# Fitting a minibinder to a competence protein from a Crocinitomicaceae bacterium

A tyrosine sits in the middle of the site, on a strand that offers a partner both aromatic surface and backbone hydrogen bonds. It belongs to the target, a competence protein from a Crocinitomicaceae bacterium, whose sequence here may cover just one domain.

Target: MEKIISEIAQILKDKHLTVSTAESFTSGAVASALTSIPGASEYFKGGIIAYSEEIKCDLLGVSSKTIDEKGAVHVSTAIEMAQCASKLMSSDFALATTGLAGPGGGTPEIPVGTVHLAIFGPGYINSYTKIIKGSREEVVEKATVLLITRFKNILSNWIE

Starting minibinder, 88 residues: QEEYEATVETPEYRVTARATPDLVYVYVVNLESDERSLFRFTRKKDGTIVLTDRTPGGKVRRVRFRLPEEMEEVLRRAIEEVEELERQ

Here is the predicted structure of the unmutated complex.
């Protein structure tokens, strides 16, 4: 993880790019990972832990129609969270998480371990959905690693 | 409002391009993981295709990604269709 973060940081610093976060079930783990090395203020703008539907809509700016029609645990919601975070913090990129870490609260339609991950960038949006098996802590950790790894891969292909 | 669409599949991914006179959208689905990416490209006056979206901070960025050859072929075909429409 630390090596991946150092690589992300170097790419962002070299290209003068910034990143923000909008997190639900990961509770700031993504932001904590991104800021785990010295000098993170050069590339990290800030993050919002949008743990409730009210905060997703009223503070972050996710459409209430999206929440009403799709719910908080949905790929469309993750995408909007990333877009909203980028806009709110004036960052080039934004990373978003929403999902259901458990141990309870699952349904057949949205099982425990369902995660939706989004990456927003200039002219670009990426999404990834997975059902992660494990304890609540393992779901949070694995989702964080998956999102950070995918962000590093995207940045490595970012030519400019 | 005319749109042109082309889809190319490989064992690894599905690439759909949708073109209008000013924009080309490219949607990539990784068929193993279901990871999805959407790119919005702008067609410049000289015919080049660039990822030119502005950051929320107002800076204009020109961006290129390493694209699979099939996606570049779909983009080329989409550009040709747009140019043909413009001539009509």
């Amino acid at each position: 993880m630390e090596k991946i973060i150092s690589e992300i940081a170097q790419i962002l610093k070299d290209k003068h790019l910034t990143v923000s976060t909008a997190e639900s079930f990961t509770s700031g783990a993504v932001a904590s990972a991104l800021t785990s090395i010295p000098g993170a203020s050069e590339y990290f703008k800030g993050g919002i832990i949008a743990y409730s539907e009210e905060i997703k809509c009223d503070l972050l700016g996710v459409s209430s129609k999206t929440i009403d029609e799709k719910g908080a645990v949905h790929v469309s919601t993750a995408i909007e969270m990333a877009q909203c975070a980028s806009k709110l913090m004036s960052s080039d990129f934004a990373l978003a998480t929403t999902g259901l870490a458990g141990p309870g609260g699952g349904t057949p339609e949205i099982p425990v371990g369902t995660v939706h991950l989004a990456i927003f960038g200039p002219g670009y949006i990426n999404s990834y959905t997975k059902i992660i098996k494990g304890s609540r802590e393992e779901v949070v950790e694995k989702a964080t690693v998956l999102l950070i790894t995918r962000f590093k891969n995207i940045l490595s292909n970012w030519i400019e | 409002q005319e749109e042109y669409e082309a889809t190319v599949e490989t064992p690894e991914y599905r690439v759909t391009a949708r073109a209008t006179p000013d924009l080309v959208y490219v949607y990539v689905v990784n068929l193993e993981s279901d990871e999805r990416s959407l790119f919005r490209f702008t067609r410049k006056k000289d015919g080049t295709i660039v990822l030119t979206d502005r950051t929320p901070g107002g800076k204009v960025r020109r961006v290129r990604f390493r694209l699979p050859e099939e996606m570049e072929e779909v983009l080329r075909r989409a550009i040709e269709e747009v140019e043909e429409l413009e001539r009509q």

That tyrosine is Y124. The binder's fourth strand runs alongside it, with R36, L38 and R40 pairing through their backbones with target S127, I125 and G123. The fifth and sixth strands reach toward target P122 and D92, and the following loop lies against the target's C-terminal tail, around W158 and I159.

The structures are computed, and so is every verdict on whether binding rises, falls or holds; nothing here is measured. Each round is compared with the working design, the best up to that point.

## 1. Positions 37 and 38

The first round replaces S with A at position 37 and L with Q at position 38, and computed binding goes down. In the starting design, these fourth-strand residues do different jobs: S37 hydrogen bonds to target Y124 and N126, while L38 rests against target I125. Alanine has no hydroxyl and glutamine is polar, so either could be costly. The variant cannot be placed reliably, and the starting design stays.

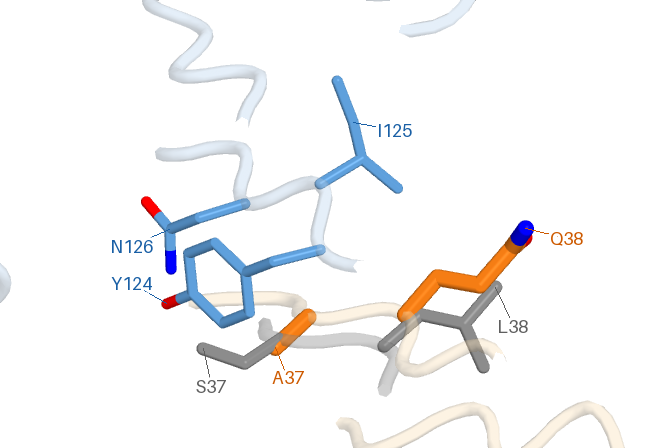
S to A at position 37 and L to Q at position 38 near target Y124, I125 and N126, with old side chains gray, new ones orange and target residues blue. Here and below, any dashes link polar atoms that lie close in one sampled model; the text counts only contacts that most of the models share.

## 2. Position 39

With F to I at position 39, computed binding drops sharply. F39 projects from the fourth strand onto target Y124. Isoleucine is still hydrophobic and well suited to a strand, but it probably cannot cover the tyrosine as a flat ring does. No dependable pose emerges, and F39 is kept.

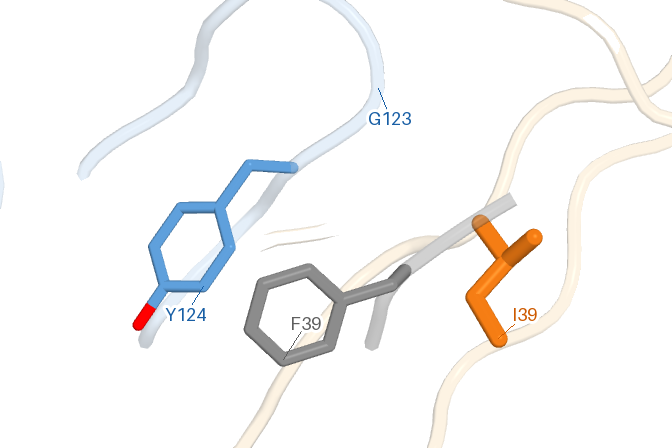
F to I at position 39, with target G123 and Y124.

## 3. Positions 65 and 66

Replacing F with L at position 65 and R with E at position 66 sends computed binding far down. In the binder's loop, F65 nestles among target Y124, I154, N157 and W158, and R66 hydrogen bonds to the backbone of S156 while lying against I159. One replacement shrinks a hydrophobic side chain and the other reverses a charge. Their effects cannot be separated, the pose is uncertain, and both are dropped.

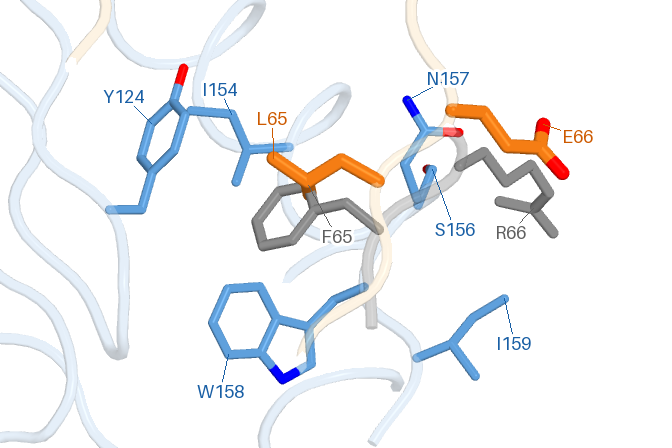
F to L at position 65 and R to E at position 66, with target Y124, I154 and S156 through I159.

## 4. Positions 56 and 61

P to R at position 56, together with R to I at position 61, leaves computed binding about level. P56, in a loop, lies against target S86, K87 and S90, whereas the new arginine only grazes T18 and D92. On the sixth strand, R61 makes a salt bridge to target D92 and touches H16 and L17; isoleucine keeps none of this. These contacts seem dispensable in this setting, but with no gain the pair is not adopted.

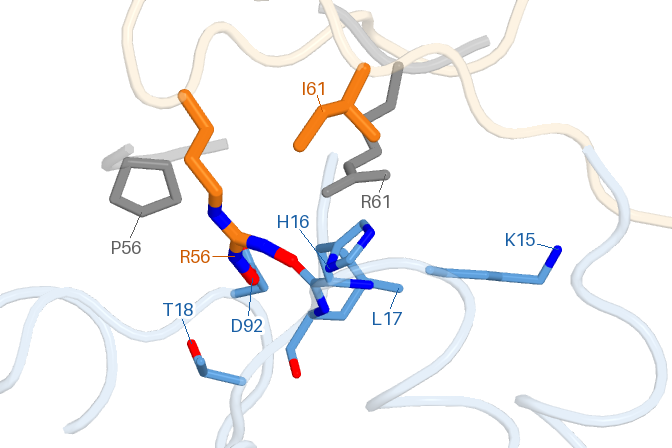
P to R at position 56 and R to I at position 61 near target H16, L17, T18 and D92, with the old binder laid onto the new pose.

## 5. Position 39

Computed binding goes down with F to L at position 39, though less steeply than with isoleucine. Again the ring that meets target Y124 is removed, and again the model cannot settle on a placement. Two aliphatic replacements now suggest that hydrophobicity alone is not enough opposite this tyrosine. F39 stays.

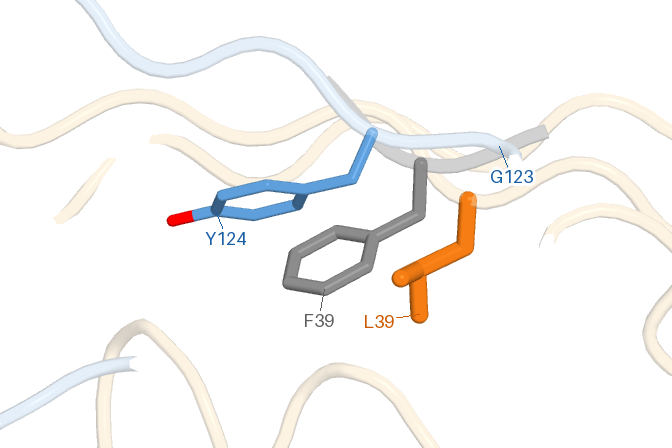
F to L at position 39 beside target G123 and Y124, with the variant laid onto the earlier design's pose.

## 6. Positions 36 and 52

This round makes R to T at position 36 and T to G at position 52, and computed binding goes up by a large margin. T36 preserves the backbone pairing with target S127. On the fifth strand, G52 just brushes target G123, where threonine had no lasting contact.

The larger changes are elsewhere. Binder R40 gains a hydrogen bond to the backbone of target G121 and settles against Y124, and R66 meets N157. Binder L51, D53 and P56 give up their packing against target G123, P122 and K87, respectively. Threonine's preference for strands or the room left by glycine may let the binder reseat, but neither can be credited alone. Both enter the working design.

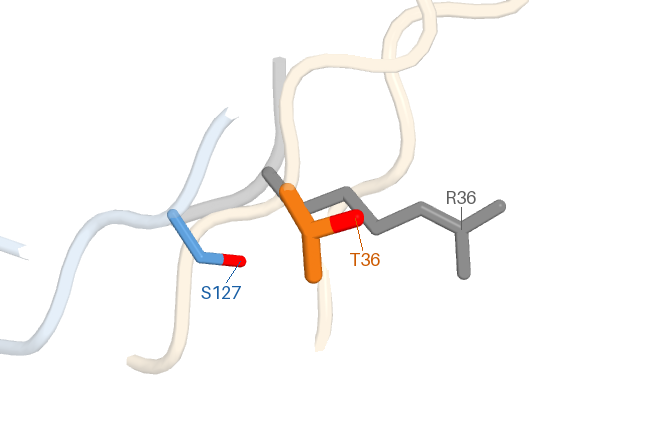
R to T at position 36, with target S127.

## 7. Position 53

D to E at position 53 brings a steep fall in computed binding. From the fifth strand, D53 hydrogen bonds to the backbone of target G123. Glutamate carries the same charge one carbon farther out and makes no stable contact. Binder R40 also loses target G121 and Y124, and R66 loses N157. The carboxylate's exact reach appears to matter, and D53 is retained.

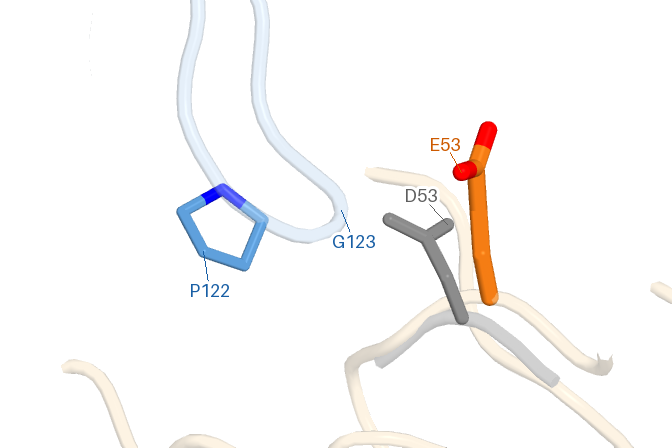
D to E at position 53, with target P122 and G123.

## 8. Position 62

When R becomes E at position 62, computed binding goes up. The arginine, on the sixth strand, has no persistent target contact, and the glutamate only skims target E160, a like charge. Binder R40 does gain packing against target F120, so the benefit may be indirect; the local contacts do not explain it. E62 is carried forward.

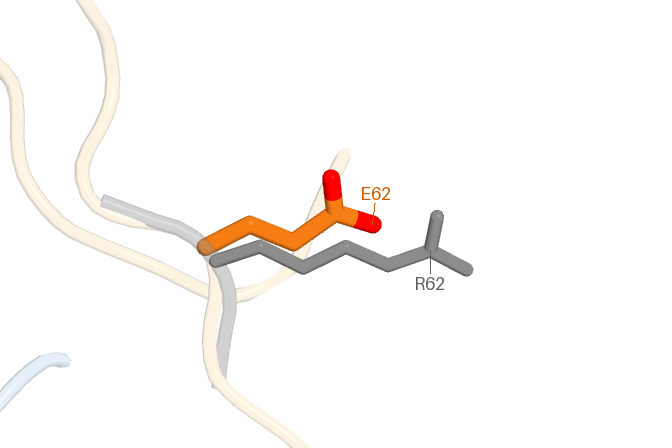
R to E at position 62, with no target residue close enough to be drawn.

## 9. Positions 61 and 63

R to W at position 61 and V to Y at position 63 together lower computed binding greatly. In the working design, R61 pairs with target D92 and lies against P122, while V63, in the loop, fits against P122 and W158. Two large rings may crowd the proline, though without a trustworthy pose neither can be singled out. Round 4 suggests that losing the salt bridge need not be the cause. Neither is kept.

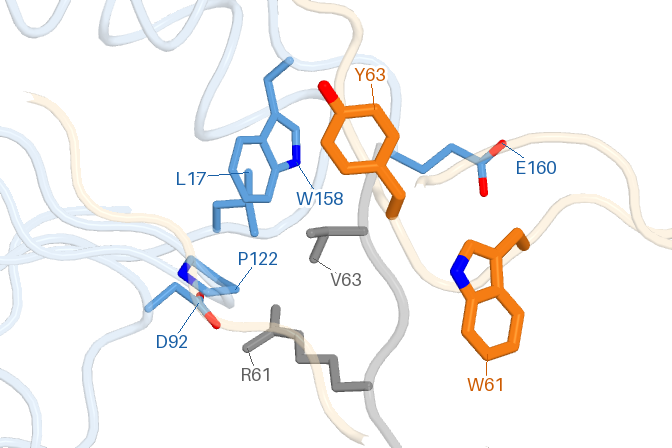
R to W at position 61 and V to Y at position 63 near target D92, P122 and W158, with the variant laid onto the earlier design's pose.

## 10. Positions 40 and 64

Computed binding falls a long way with R to I at position 40 and R to K at position 64. I40 still pairs with target G123, but loses arginine's hydrogen bond to G121 and its packing against F120 and Y124. In the loop, K64 keeps the backbone bond to target I159 while losing the packing on I159 and E160. The main chain thus holds as side-chain contacts thin out at both places. A new contact between binder E35 and target Y128 does not compensate, and both arginines stay.

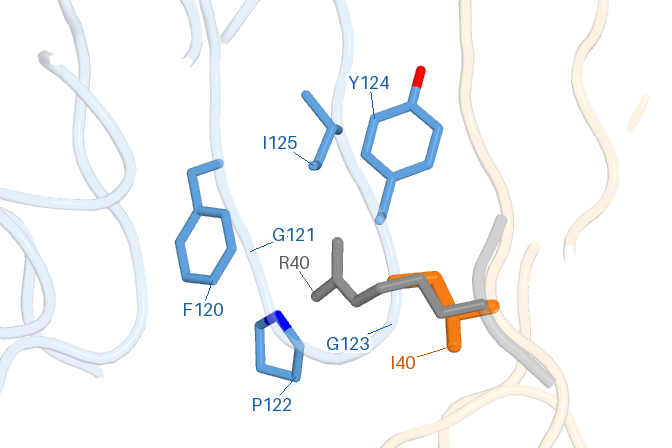
R to I at position 40, with target F120 through I125.

## 11. Position 53

With D to F at position 53, computed binding goes down heavily. A phenyl ring cannot make aspartate's hydrogen bond to the backbone of target G123, and it brings bulk to a close approach between the chains. That explanation is an inference, since the variant has no convincing placement. The working design is unchanged.

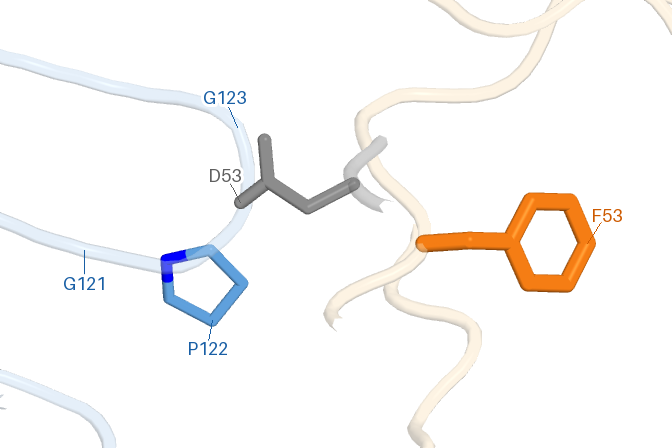
D to F at position 53, with target G121, P122 and G123.

## 12. Position 36

T to N at position 36 makes little difference to computed binding. The backbone bond to target S127 persists, as it does with arginine and threonine, although binder S37 loses its hydrogen bond to target N126. Position 36 seems to contribute mainly through its main chain, and threonine's branching is evidently not essential. T36 remains.

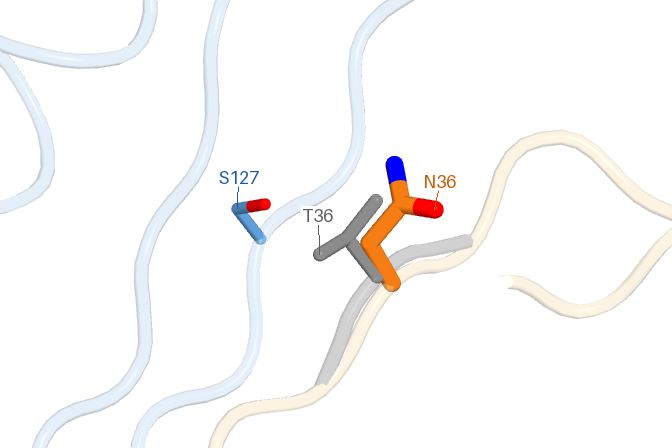
T to N at position 36, with target S127.

## 13. Position 38

For L to R at position 38, computed binding goes down. Arginine retains both the backbone pairing and the packing with target I125, but two residues along the strand, binder R40 loses F120, G121 and Y124 on the target. A second long, positive side chain on this face may displace R40. Leucine, a natural partner for isoleucine, is kept.

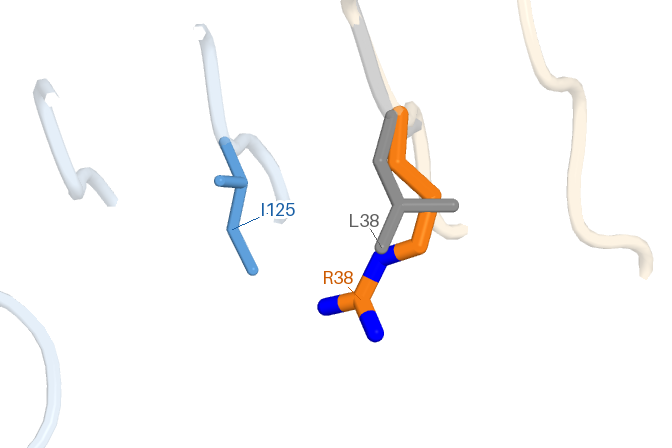
L to R at position 38, with target I125.

## 14. Position 65

Replacing F with M at position 65 raises computed binding. Methionine still lies against target Y124 and W158 but gives up phenylalanine's contact with I154, and binder S37 loses its bond to target N126. A flexible, sulfur-containing chain may fit the two aromatic rings more comfortably, though the contacts alone do not account for the gain. The result also shows that this loop position needs no ring of its own. M65 joins the working design.

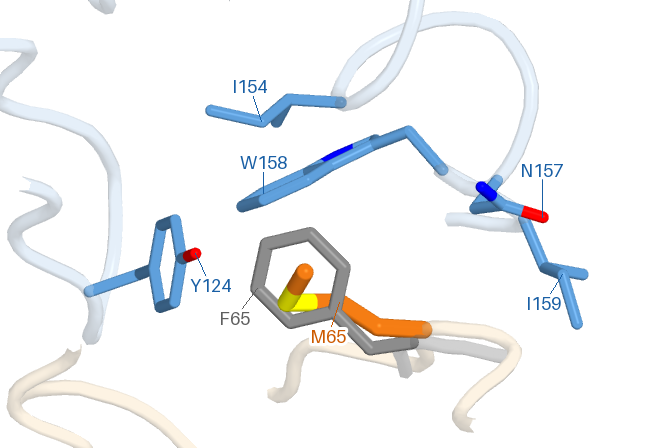
F to M at position 65, with target Y124, I154, N157, W158 and I159.

## 15. Position 64

R to V at position 64 produces a large drop in computed binding. R64 ties the loop to the target's tail through backbone bonds with I159 and E160, and also packs against I159. Short, branched valine may lack the reach for that packing or alter the loop's shape. The resulting pose is too uncertain to tell, and R64 stays.

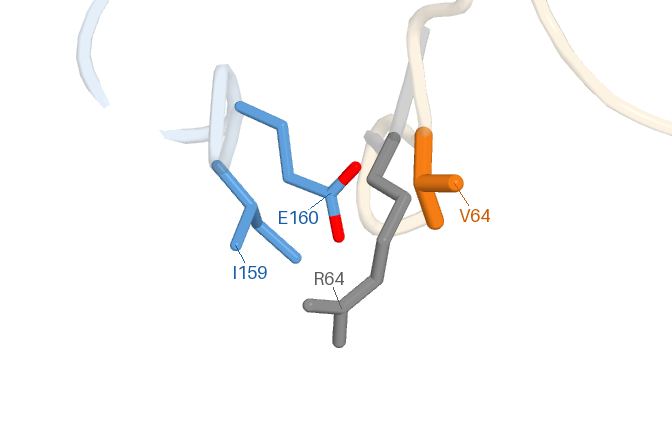
R to V at position 64, with target I159 and E160.

## 16. Position 40

Computed binding goes down markedly on changing R to Y at position 40. Tyrosine keeps the pairing with target G123 and picks up I125, but loses F120, Y124 and the hydrogen bond to G121. Binder R64 also loses its backbone bond to target E160. Like isoleucine in round 10, tyrosine seems unable to combine arginine's flexible reach with its hydrogen-bonding tip. R40 is retained.

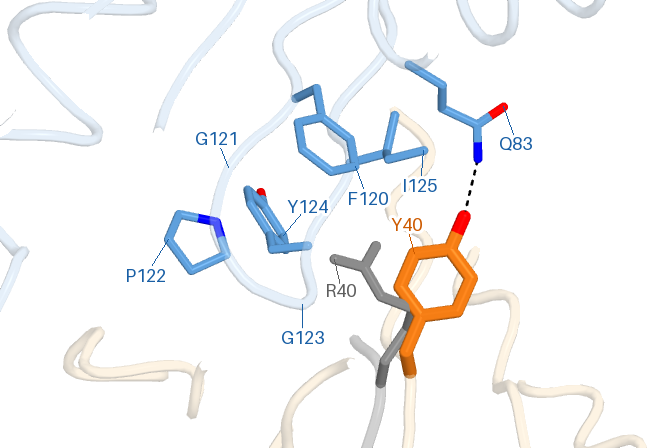
R to Y at position 40, with target F120 through I125.

## 17. Position 53

D to S at position 53 leaves computed binding much lower. Serine only brushes target P122 and misses the bond to G123. Binder L51 regains contact with G123, but R40 loses target F120 and G121. Taken with glutamate and phenylalanine, this suggests that the position needs both aspartate's length and its carboxylate. The replacement is dropped.

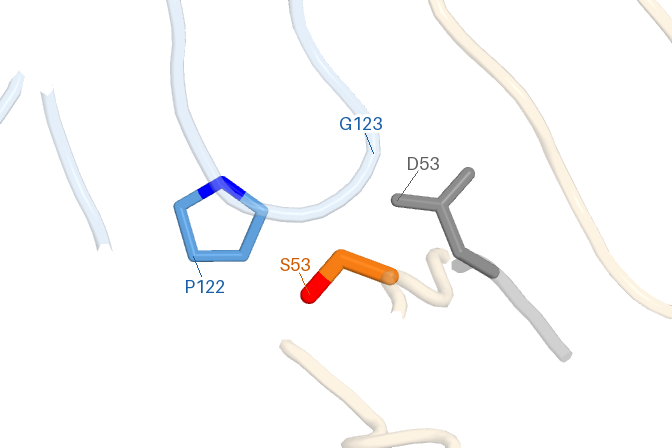
D to S at position 53, with target P122 and G123.

## What the target asks of a binder

The best design is the one from round 14. It carries R to T at position 36, T to G at position 52, R to E at position 62 and F to M at position 65. Its computed binding is far above that of the start, and its interface is predicted with confidence.

Final design: QEEYEATVETPEYRVTARATPDLVYVYVVNLESDETSLFRFTRKKDGTIVLGDRTPGGKVREVRMRLPEEMEEVLRRAIEEVEELERQ

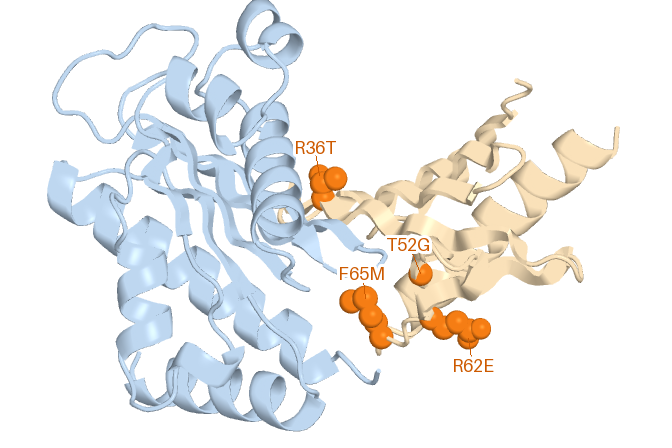
The whole final complex, with the target pale blue, the binder pale orange and the side chains that differ from the start as orange spheres.

The predictions favor a binder strand paired with target G123, I125 and S127, with side chains gathered around Y124. On that strand they prefer an aromatic ring at 39, leucine at 38 and arginine at 40, which reaches target F120 and G121. Position 36 accepts threonine or asparagine. Binder S37 hydrogen bonds to target Y124 and E35 forms a salt bridge with R150, though neither is tested alone.

Beside the strand, the models favor aspartate at 53 for the backbone of target G123. Along the target's tail, they favor arginine at 64 and a flexible hydrophobic methionine at 65 against Y124 and W158. G52 and E62 belong to the preferred design despite scarcely touching the target.

The changes to avoid, on these predictions, are aliphatic replacements at 39, a longer, shorter or aromatic side chain at 53, valine at 64, paired large rings at 61 and 63, and anything that draws binder R40 away from target F120, G121 and Y124.